# Redesigning a nanobody against an RNase H superfamily protein

The target is an RNase H superfamily protein from Murimonas intestini: MITNGTGGVFVKKVKIYLESNVKSTRPIDGWCGYVIEAQVVRGGEVIDKTKEGFCFLKGRTANQMILEALWMALERFQKPSDITVFTDNIHISNSLHEGWPQRWQANGWRNTAGKQVKNSYLWQKVNEKMQPHLVHVEYTKCHPYKLWMQKEIQDRKKALSNENGCA

The starting nanobody, numbered sequentially along its chain: EVQLVESGGGLVQPGGSLRLSCAASGFTFSYYAMSWVRQAPGKGLEWVSYIYSSGDDGNYADSVKGRFTISRDNSKNTLYLQMNSLRAEDTASYYCARLNNYGRGGFVWGQGTLVTVSS

Co-folded model of the target and the binder:
């Protein structure tokens, strides 16, 4: 008999850290990024390996930037995994923690007033890519990669401005 | 009630083929990714394959890549696993699973169907 919810033999624990320099509820241009961290065995030792990505996006709110970063991170996965998502975005954190995307999917992506869920297109893309994984979320303002990610975003913003510097 | 019922297992010679089916009921099948997982006698669970709810892409464990094909028919609420070039090490009970993307909810499992690959 297979026990429900305990597929740990075939799934690996993975952490995803999300960041953005867009903190506005209004759409503005900016950057988002992710770090994927997993432990691998190399030469008998357990070591941390990371993959990361950063993207410039036009006309996004803070919530949309974090959803885009999460979607891009999930695109990097090929196996079912046990994922913990770390973010300082309270709305995304609460939505994932409370299981709202599953409820929205079951209700045709409409809220309790019968209207289309805000950002439903992005939520649908994210929810689809989460499907093979066990997904947990932790709200946090601090994590090991935060300062590095902020610096990477700033450096990329500076490099982009230099390449396009005539406007 | 959510139900997953596997079928199509049996005894087959090495190099042979089998097609497993999983009939799903009690939920909106087209909303969920589905997976095949197997357990060889005396061994732990091994992930075999999963397919997204849309049916567009299959993903496979290295041990079965190129030999097994996962597919689904959302109009029939059915998941499939086509297994070709079977080997003795493919002998296992094969389980259909509905994947759940929230850690506290867990996966929903079928009862399994036995595949035996032997001369």
């Amino acid at each position: 008999m297979i026990t429900n919810g305990t597929g740990g033999v075939f799934v690996k624990k993975v952490k995803i850290y999300l960041e953005s320099n867009v903190k506005s509820t209004r759409p503005i241009d900016g950057w988002c990024g992710y770090v994927i961290e997993a432990q691998v065995v190399r030469g008998g030792e357990v070591i941390d390996k990371t993959k990361e990505g950063f993207c410039f996006l036009k006309g996004r709110t803070a919530n949309q930037m974090i959803l885009e970063a999460l979607w891009m991170a999930l695109e990097r996965f090929q196996k079912p995994s046990d994922i913990t998502v770390f973010t300082d975005n309270i709305h995304i954190s609460n939505s994932l923690h409370e299981g709202w995307p599953q409820r929205w999917q079951a209700n045709g992506w409409r809220n309790t007033a019968g209207k289309q869920v805000k950002n439903s297109y992005l939520w649908q893309k994210v929810n689809e890519k989460m499907q093979p994984h066990l997904v947990h979320v932790e709200y946090t303002k601090c994590h090991p990669y935060k300062l590095w990610m902020q610096k990477e975003i700033q450096d990329r913003k500076k490099a982009l401005s230099n390449e396009n510097g005539c406007a | 009630e959510v139900q997953l019922v596997e079928s199509g297992g049996g005894l087959v010679q090495p190099g042979g083929s089998l097609r497993l089916s999983c009939a799903a009921s009690g939920f909106t099948f087209s909303y969920y990714a589905m997976s095949w997982v197997r357990q060889a006698p005396g061994k732990g669970l091994e992930w075999v394959s999963y397919i997204y709810s849309s049916g567009d892409d299959g993903n496979y464990a290295d041990s079965v890549k190129g030999r097994f094909t996962i597919s689904r028919d959302n109009s029939k609420n059915t998941l499939y696993l086509q297994m070709n070039s079977l080997r003795a090490e493919d002998t296992a009970s094969y389980y259909c699973a509905r994947l759940n993307n929230y850690g506290r909810g867990g996966f929903v499992w079928g009862q399994g169907t036995l595949v035996t690959v032997s001369s």

All structures and binding effects here are computed predictions, not measurements.

Mutant 1. With Ser53→Lys + Leu99→Ile + Arg104→His, the binder is predicted to hold the target far less firmly. In the parent, Ser53 hydrogen-bonds to target Gln131, Leu99 rests against target Gln131 and Pro132, and Arg104 hydrogen-bonds to the backbone of target Glu98. The mutant has no reliable pose, so the damage can't be pinned on one swap.

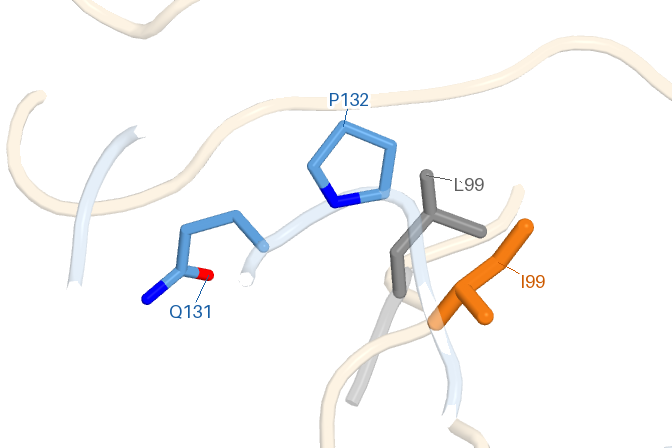
Leu99→Ile beside Gln131 and Pro132, with the old side chain gray, the new one orange and target residues blue. In every panel, a dashed line is a polar contact in that particular model; only those that persist from model to model count as bonds in the text.

Mutant 2. Under Tyr50→Trp + Tyr52→Phe + Gly103→Arg, predicted affinity goes down. The parent's two CDR2 tyrosines flank target Pro132, while Gly103 pairs its backbone with target Val135. Extra bulk at 50 or 103 might crowd these contacts, but the mutant's placement is too uncertain to tell.

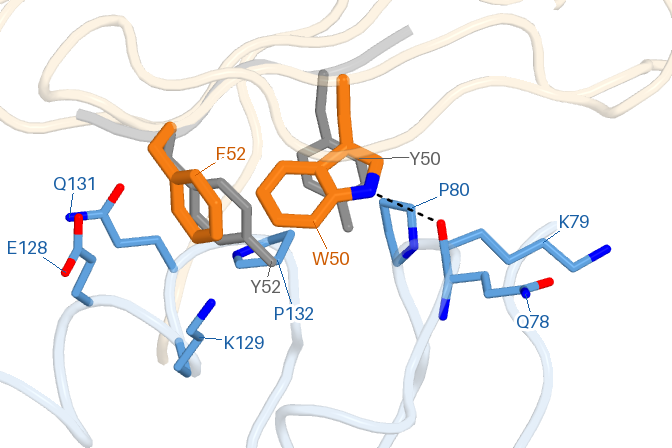
Tyr50→Trp + Tyr52→Phe near target Pro80, Glu128, Lys129 and Pro132.

Mutant 3. The modelled effect of Ser54→Gly + Gly55→Ser + Leu99→Arg on binding is strongly unfavorable. The two CDR2 positions had little contact to lose, whereas Leu99 sat against target Gln131 and Pro132. No dependable pose emerges, though a charge replacing that nonpolar contact is a reasonable suspect.

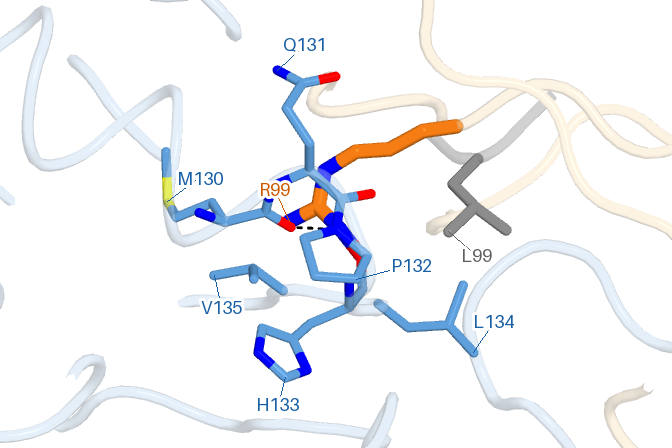
Leu99→Arg beside target Gln131, Pro132 and Leu134.

Mutant 4. In the Tyr50→His variant, the binder's predicted hold is weaker. Tyr50 spans target Pro80 and Pro132, and proline rings stack well on aromatic faces. The smaller, more polar histidine probably covers them less well, although its own contacts are unresolved.

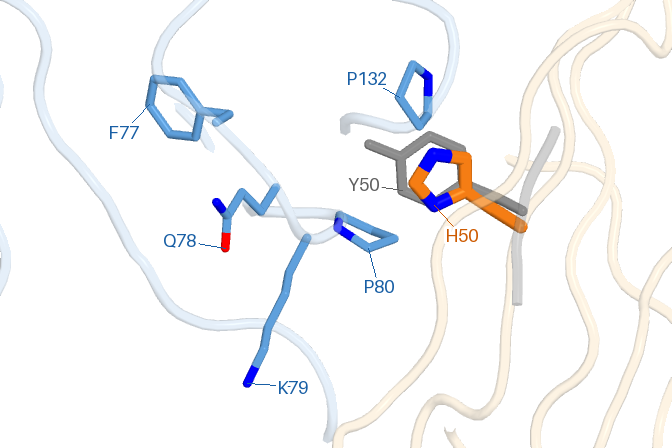
Tyr50→His near target Pro80 and Pro132.

Mutant 5. The change is Ala33→His + Asn100→Thr + Phe107→Leu, and the computed hold is much looser. Parent Ala33 fits against target Gln131, Phe107 lies on target Phe10 and Leu134, and Asn100 only grazes the surface. Histidine may be too large for alanine's spot, but without a trustworthy pose that remains a guess.

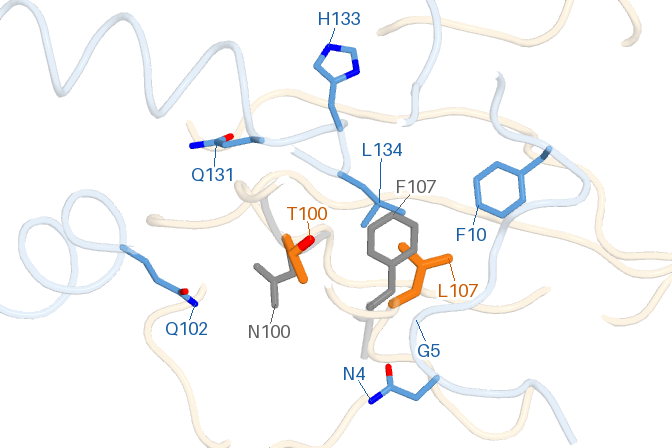
Phe107→Leu + Asn100→Thr, laid onto the parent's pose, near target Phe10, Gln102, His133 and Leu134.

Mutant 6. With Asn101→Leu + Val108→Ser, the binder is expected to grip less firmly. Asn101, in CDR3, hydrogen-bonds to target Asn127, nestles against Met130 and Gln131, and pairs backbones with Val135. Leucine can't make the side-chain bond and may fit poorly. Val108 had no lasting contact, but the mutant's pose is uncertain and either swap could be responsible.

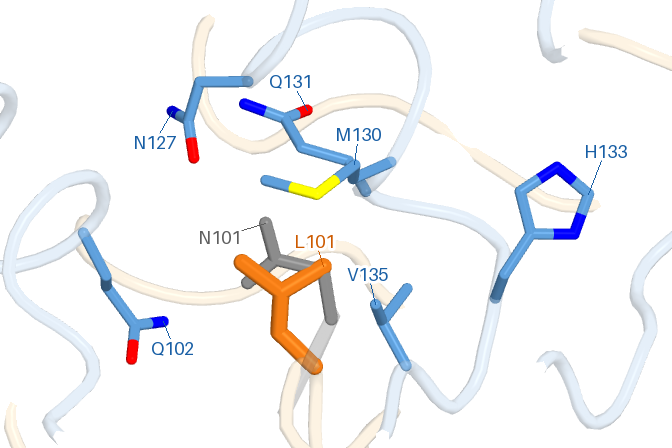
Asn101→Leu among target Asn127, Met130, Gln131 and Val135.

Mutant 7. Under Ser53→Tyr, modelled affinity falls. Ser53 engages target Gln131 through both its backbone and its hydroxyl. The mutant doesn't settle convincingly, but tyrosine carries its hydroxyl much farther out and likely can't reproduce that short-range arrangement.

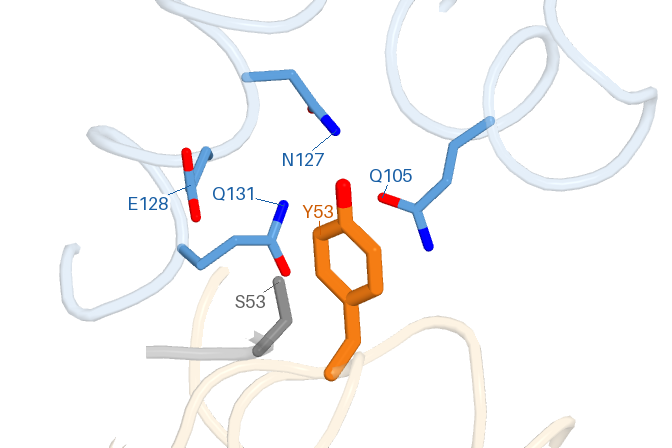
Ser53→Tyr near target Glu128 and Gln131.

Mutant 8. The predicted effect of Tyr31→Asp is essentially nil, and the parent stays. This CDR1 position keeps its backbone hydrogen bond to target Gln105 but stops packing against Gln105 and Ala106. Binder Tyr102 also loses touch with target Leu96. The ring at 31 seems dispensable.

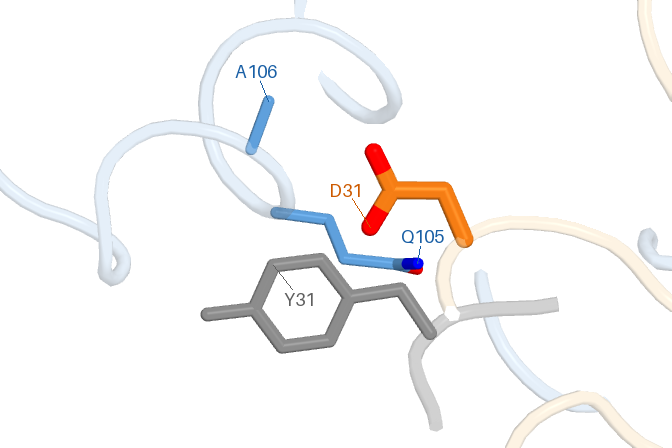
Tyr31→Asp beside target Gln105 and Ala106.

Mutant 9. In the Ser53→Asp variant, the computed hold is far weaker, with no credible pose. Aspartate replaces the hydroxyl bonded to target Gln131 and may bring negative charge too near target Glu128. Taken with the tyrosine result, this suggests the site wants something small and neutral.

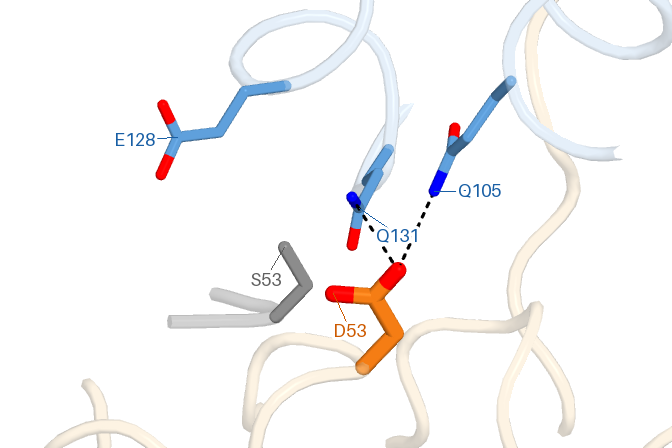
Ser53→Asp near target Glu128 and Gln131.

Mutant 10. The swap is Asn101→Val, and the predicted hold is tighter, making this the new parent. The hydrogen bond to target Asn127 goes, but valine keeps the Met130 and Gln131 contacts and the backbone pairing with Val135, and now packs against Val135 too. Short, branched at its first side-chain carbon and comfortable in extended backbones, valine may fit where mutant 6's longer leucine would not.

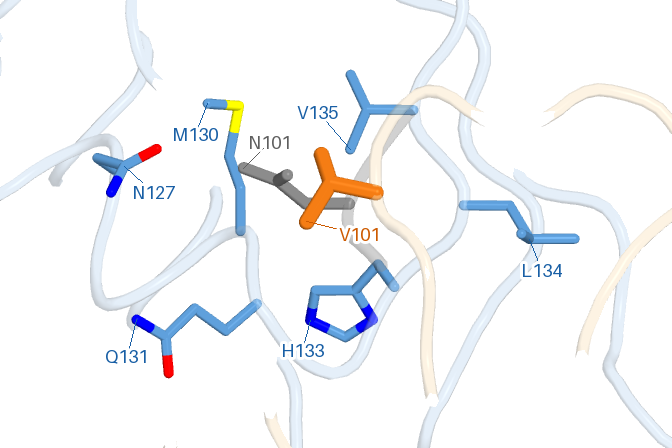
Asn101→Val among target Asn127, Met130, Gln131 and Val135.

Mutant 11. With Tyr50→Lys + Leu99→Lys + Gly103→Leu, the binder is modelled to hold on much less firmly. In the parent, Tyr50 and Leu99 both cover target Pro132, and Gly103 just brushes target Leu134. The new contacts are unknown, but two lysines would plausibly be poor partners for a nonpolar proline.

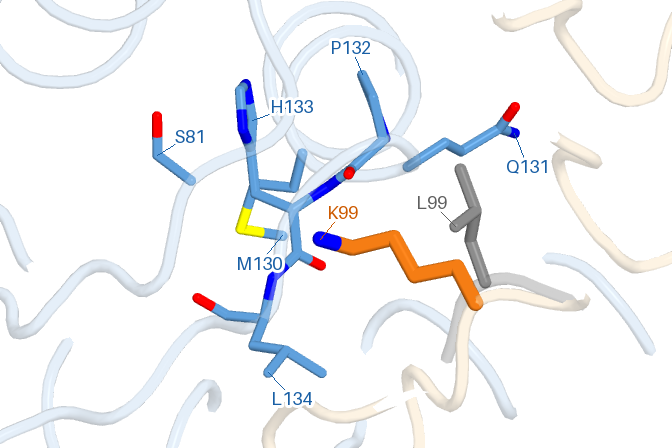
Leu99→Lys, laid onto the parent's pose, beside target Gln131 and Pro132.

Mutant 12. Under Ala33→Ser + Asn59→Thr + Asn100→Tyr, expected affinity drops sharply. The swaps alter Ala33's contact with target Gln131, remove the amide that Asn59 bonds to the backbone of target Gln78, and add a large ring where Asn100 hardly reached the target. No firm pose is available to separate these effects.

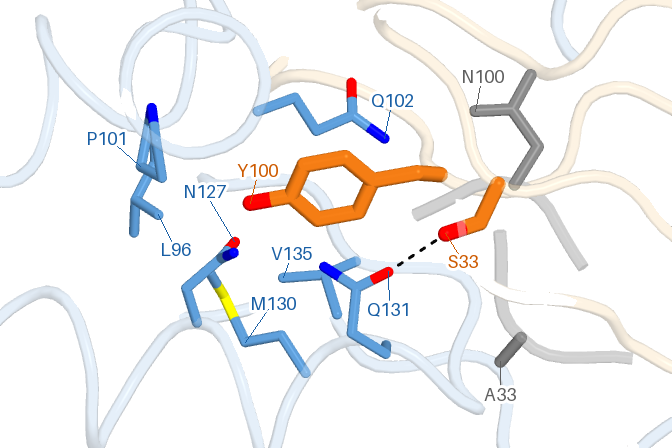
Asn100→Tyr + Ala33→Ser near target Gln102, Met130 and Gln131.

Mutant 13. The computed effect of Tyr31→Leu + Phe107→Ile is favorable, and both swaps carry forward. Leu31 reaches target Gln105 and Ala106, where the parent's tyrosine met only Ala106. Ile107 keeps target Phe10 but gives up Val11 and Leu134. Elsewhere, binder Tyr52 gains a hydrogen bond to target Lys129, and binder Tyr95 contacts target Ile2. Smaller nonpolar side chains may let the binder seat better, though neither swap is tested alone.

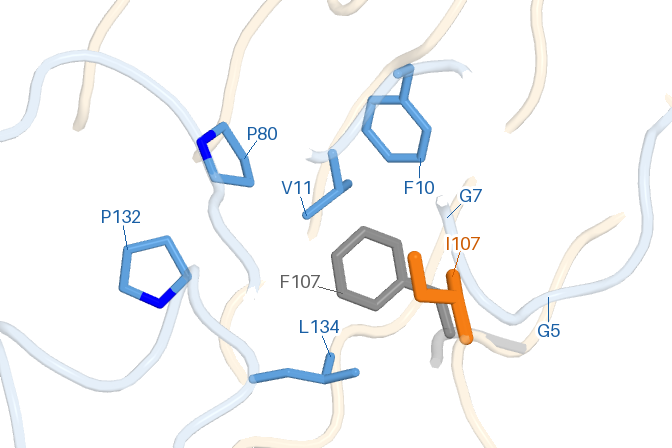
Phe107→Ile near target Phe10, Val11 and Leu134.

Mutant 14. In the Leu31→Lys + Arg104→Phe + Gly106→Gln variant, the predicted hold is much weaker. Lys31 only skims target Gln105 and Ala106, which leucine covered. Phe104 finds target Gly99, where arginine had scarcely touched His97, and Gln106 makes no lasting contact. The binder shifts, gaining hydrogen bonds to target Gly8, Gln78 and Gln105, while its framework residues Val37, Leu45 and Trp47 leave target Phe10. The new bonds evidently don't rescue it.

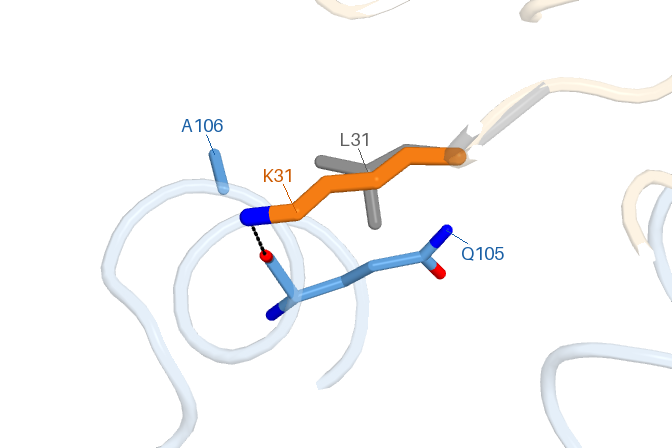
Leu31→Lys beside target Gln105 and Ala106, with the parent laid onto the new pose.

Mutant 15. The change is Tyr52→Phe + Gly103→Ser + Gly105→Thr, and the modelled hold is tighter, so all three join the parent. Phe52 loses the hydrogen bond and packing with target Lys129, keeps Glu128 and Pro132, and adds Gln131. Ser103 grazes target Leu134, and Thr105 stays clear; replacing two glycines may stiffen CDR3. The binder shifts again, with its Val37 meeting target Val9 and its Trp47 packing on target Val11 and pairing backbones with Gly8. The same three framework contacts with Phe10 vanish here, so their loss alone is unlikely to explain mutant 14.

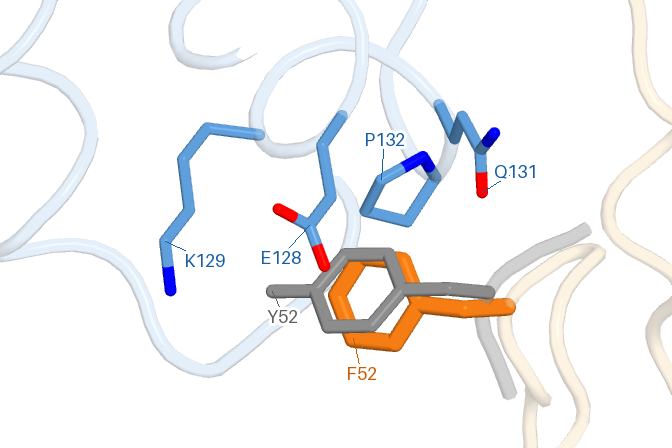
Tyr52→Phe among target Glu128, Lys129, Gln131 and Pro132.

Mutant 16. With Tyr102→Trp + Ser103→Ala + Thr105→Met, the binder is predicted to hold the target far less firmly. Trp102 keeps tyrosine's contacts with target Leu96, Gly99, Pro101 and Gln102 and adds Met130, while contacts at 103 and 105 stay negligible. Those local changes don't explain the drop, but losses elsewhere might. Although binder Ile107 picks up target Val9, Val37 leaves it, Tyr60 loses its backbone bond to target Lys79, and Arg104 loses a salt bridge with target Asp82.

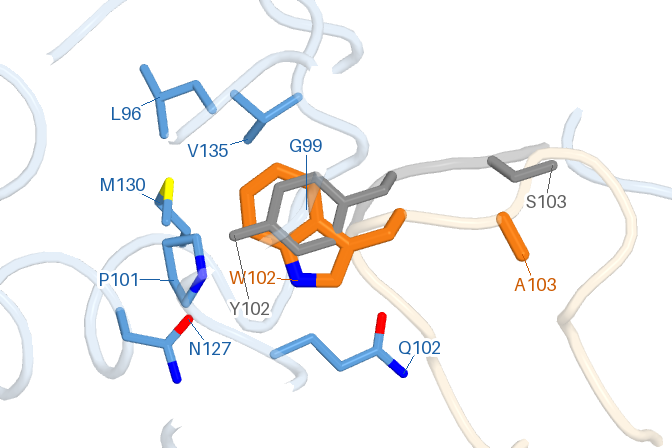
Tyr102→Trp + Ser103→Ala near target Leu96, Pro101, Gln102 and Met130.

The best design overall is mutant 15, predicted to bind far better than the start and with a confidently modelled interface. It carries Tyr31→Leu + Tyr52→Phe + Asn101→Val + Gly103→Ser + Gly105→Thr + Phe107→Ile.

Its sequence is: EVQLVESGGGLVQPGGSLRLSCAASGFTFSLYAMSWVRQAPGKGLEWVSYIFSSGDDGNYADSVKGRFTISRDNSKNTLYLQMNSLRAEDTASYYCARLNVYSRTGIVWGQGTLVTVSS

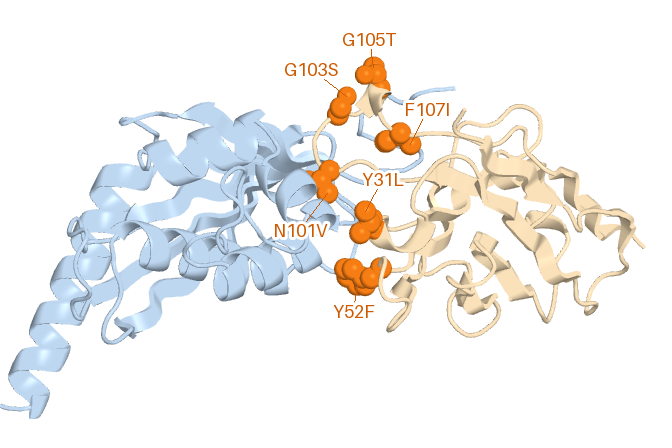
The final complex, with the target pale blue, the binder pale orange and side chains that differ from the start as orange spheres.

So what does this target want? The predictions favor a close, largely nonpolar fit around its stretch from Met130 to Val135. On the binder, that means tyrosine at 50 across the target's two prolines, a small neutral serine at 53 for Gln131, and a compact valine at 101 against Val135. Ala33, Phe52 and Leu99 complete this patch, though none is tested singly.

Around that core, the favored design has Tyr102 against target Leu96 and Pro101, and midsized nonpolar residues at 31 and 107 for target Ala106 and Phe10. Its framework residues Val37, Leu45, Trp47 and Trp109 cover the target's N-terminal segment, while Asp62 and Arg104 form salt bridges with target Lys79 and Asp82.

The predictions argue most directly against histidine at binder position 50 and against bulk or negative charge at 53. Less certainly, since these swaps came in groups, they discourage replacing Ala33 or Leu99, putting lysine at 31 or 50, and placing large side chains at 103.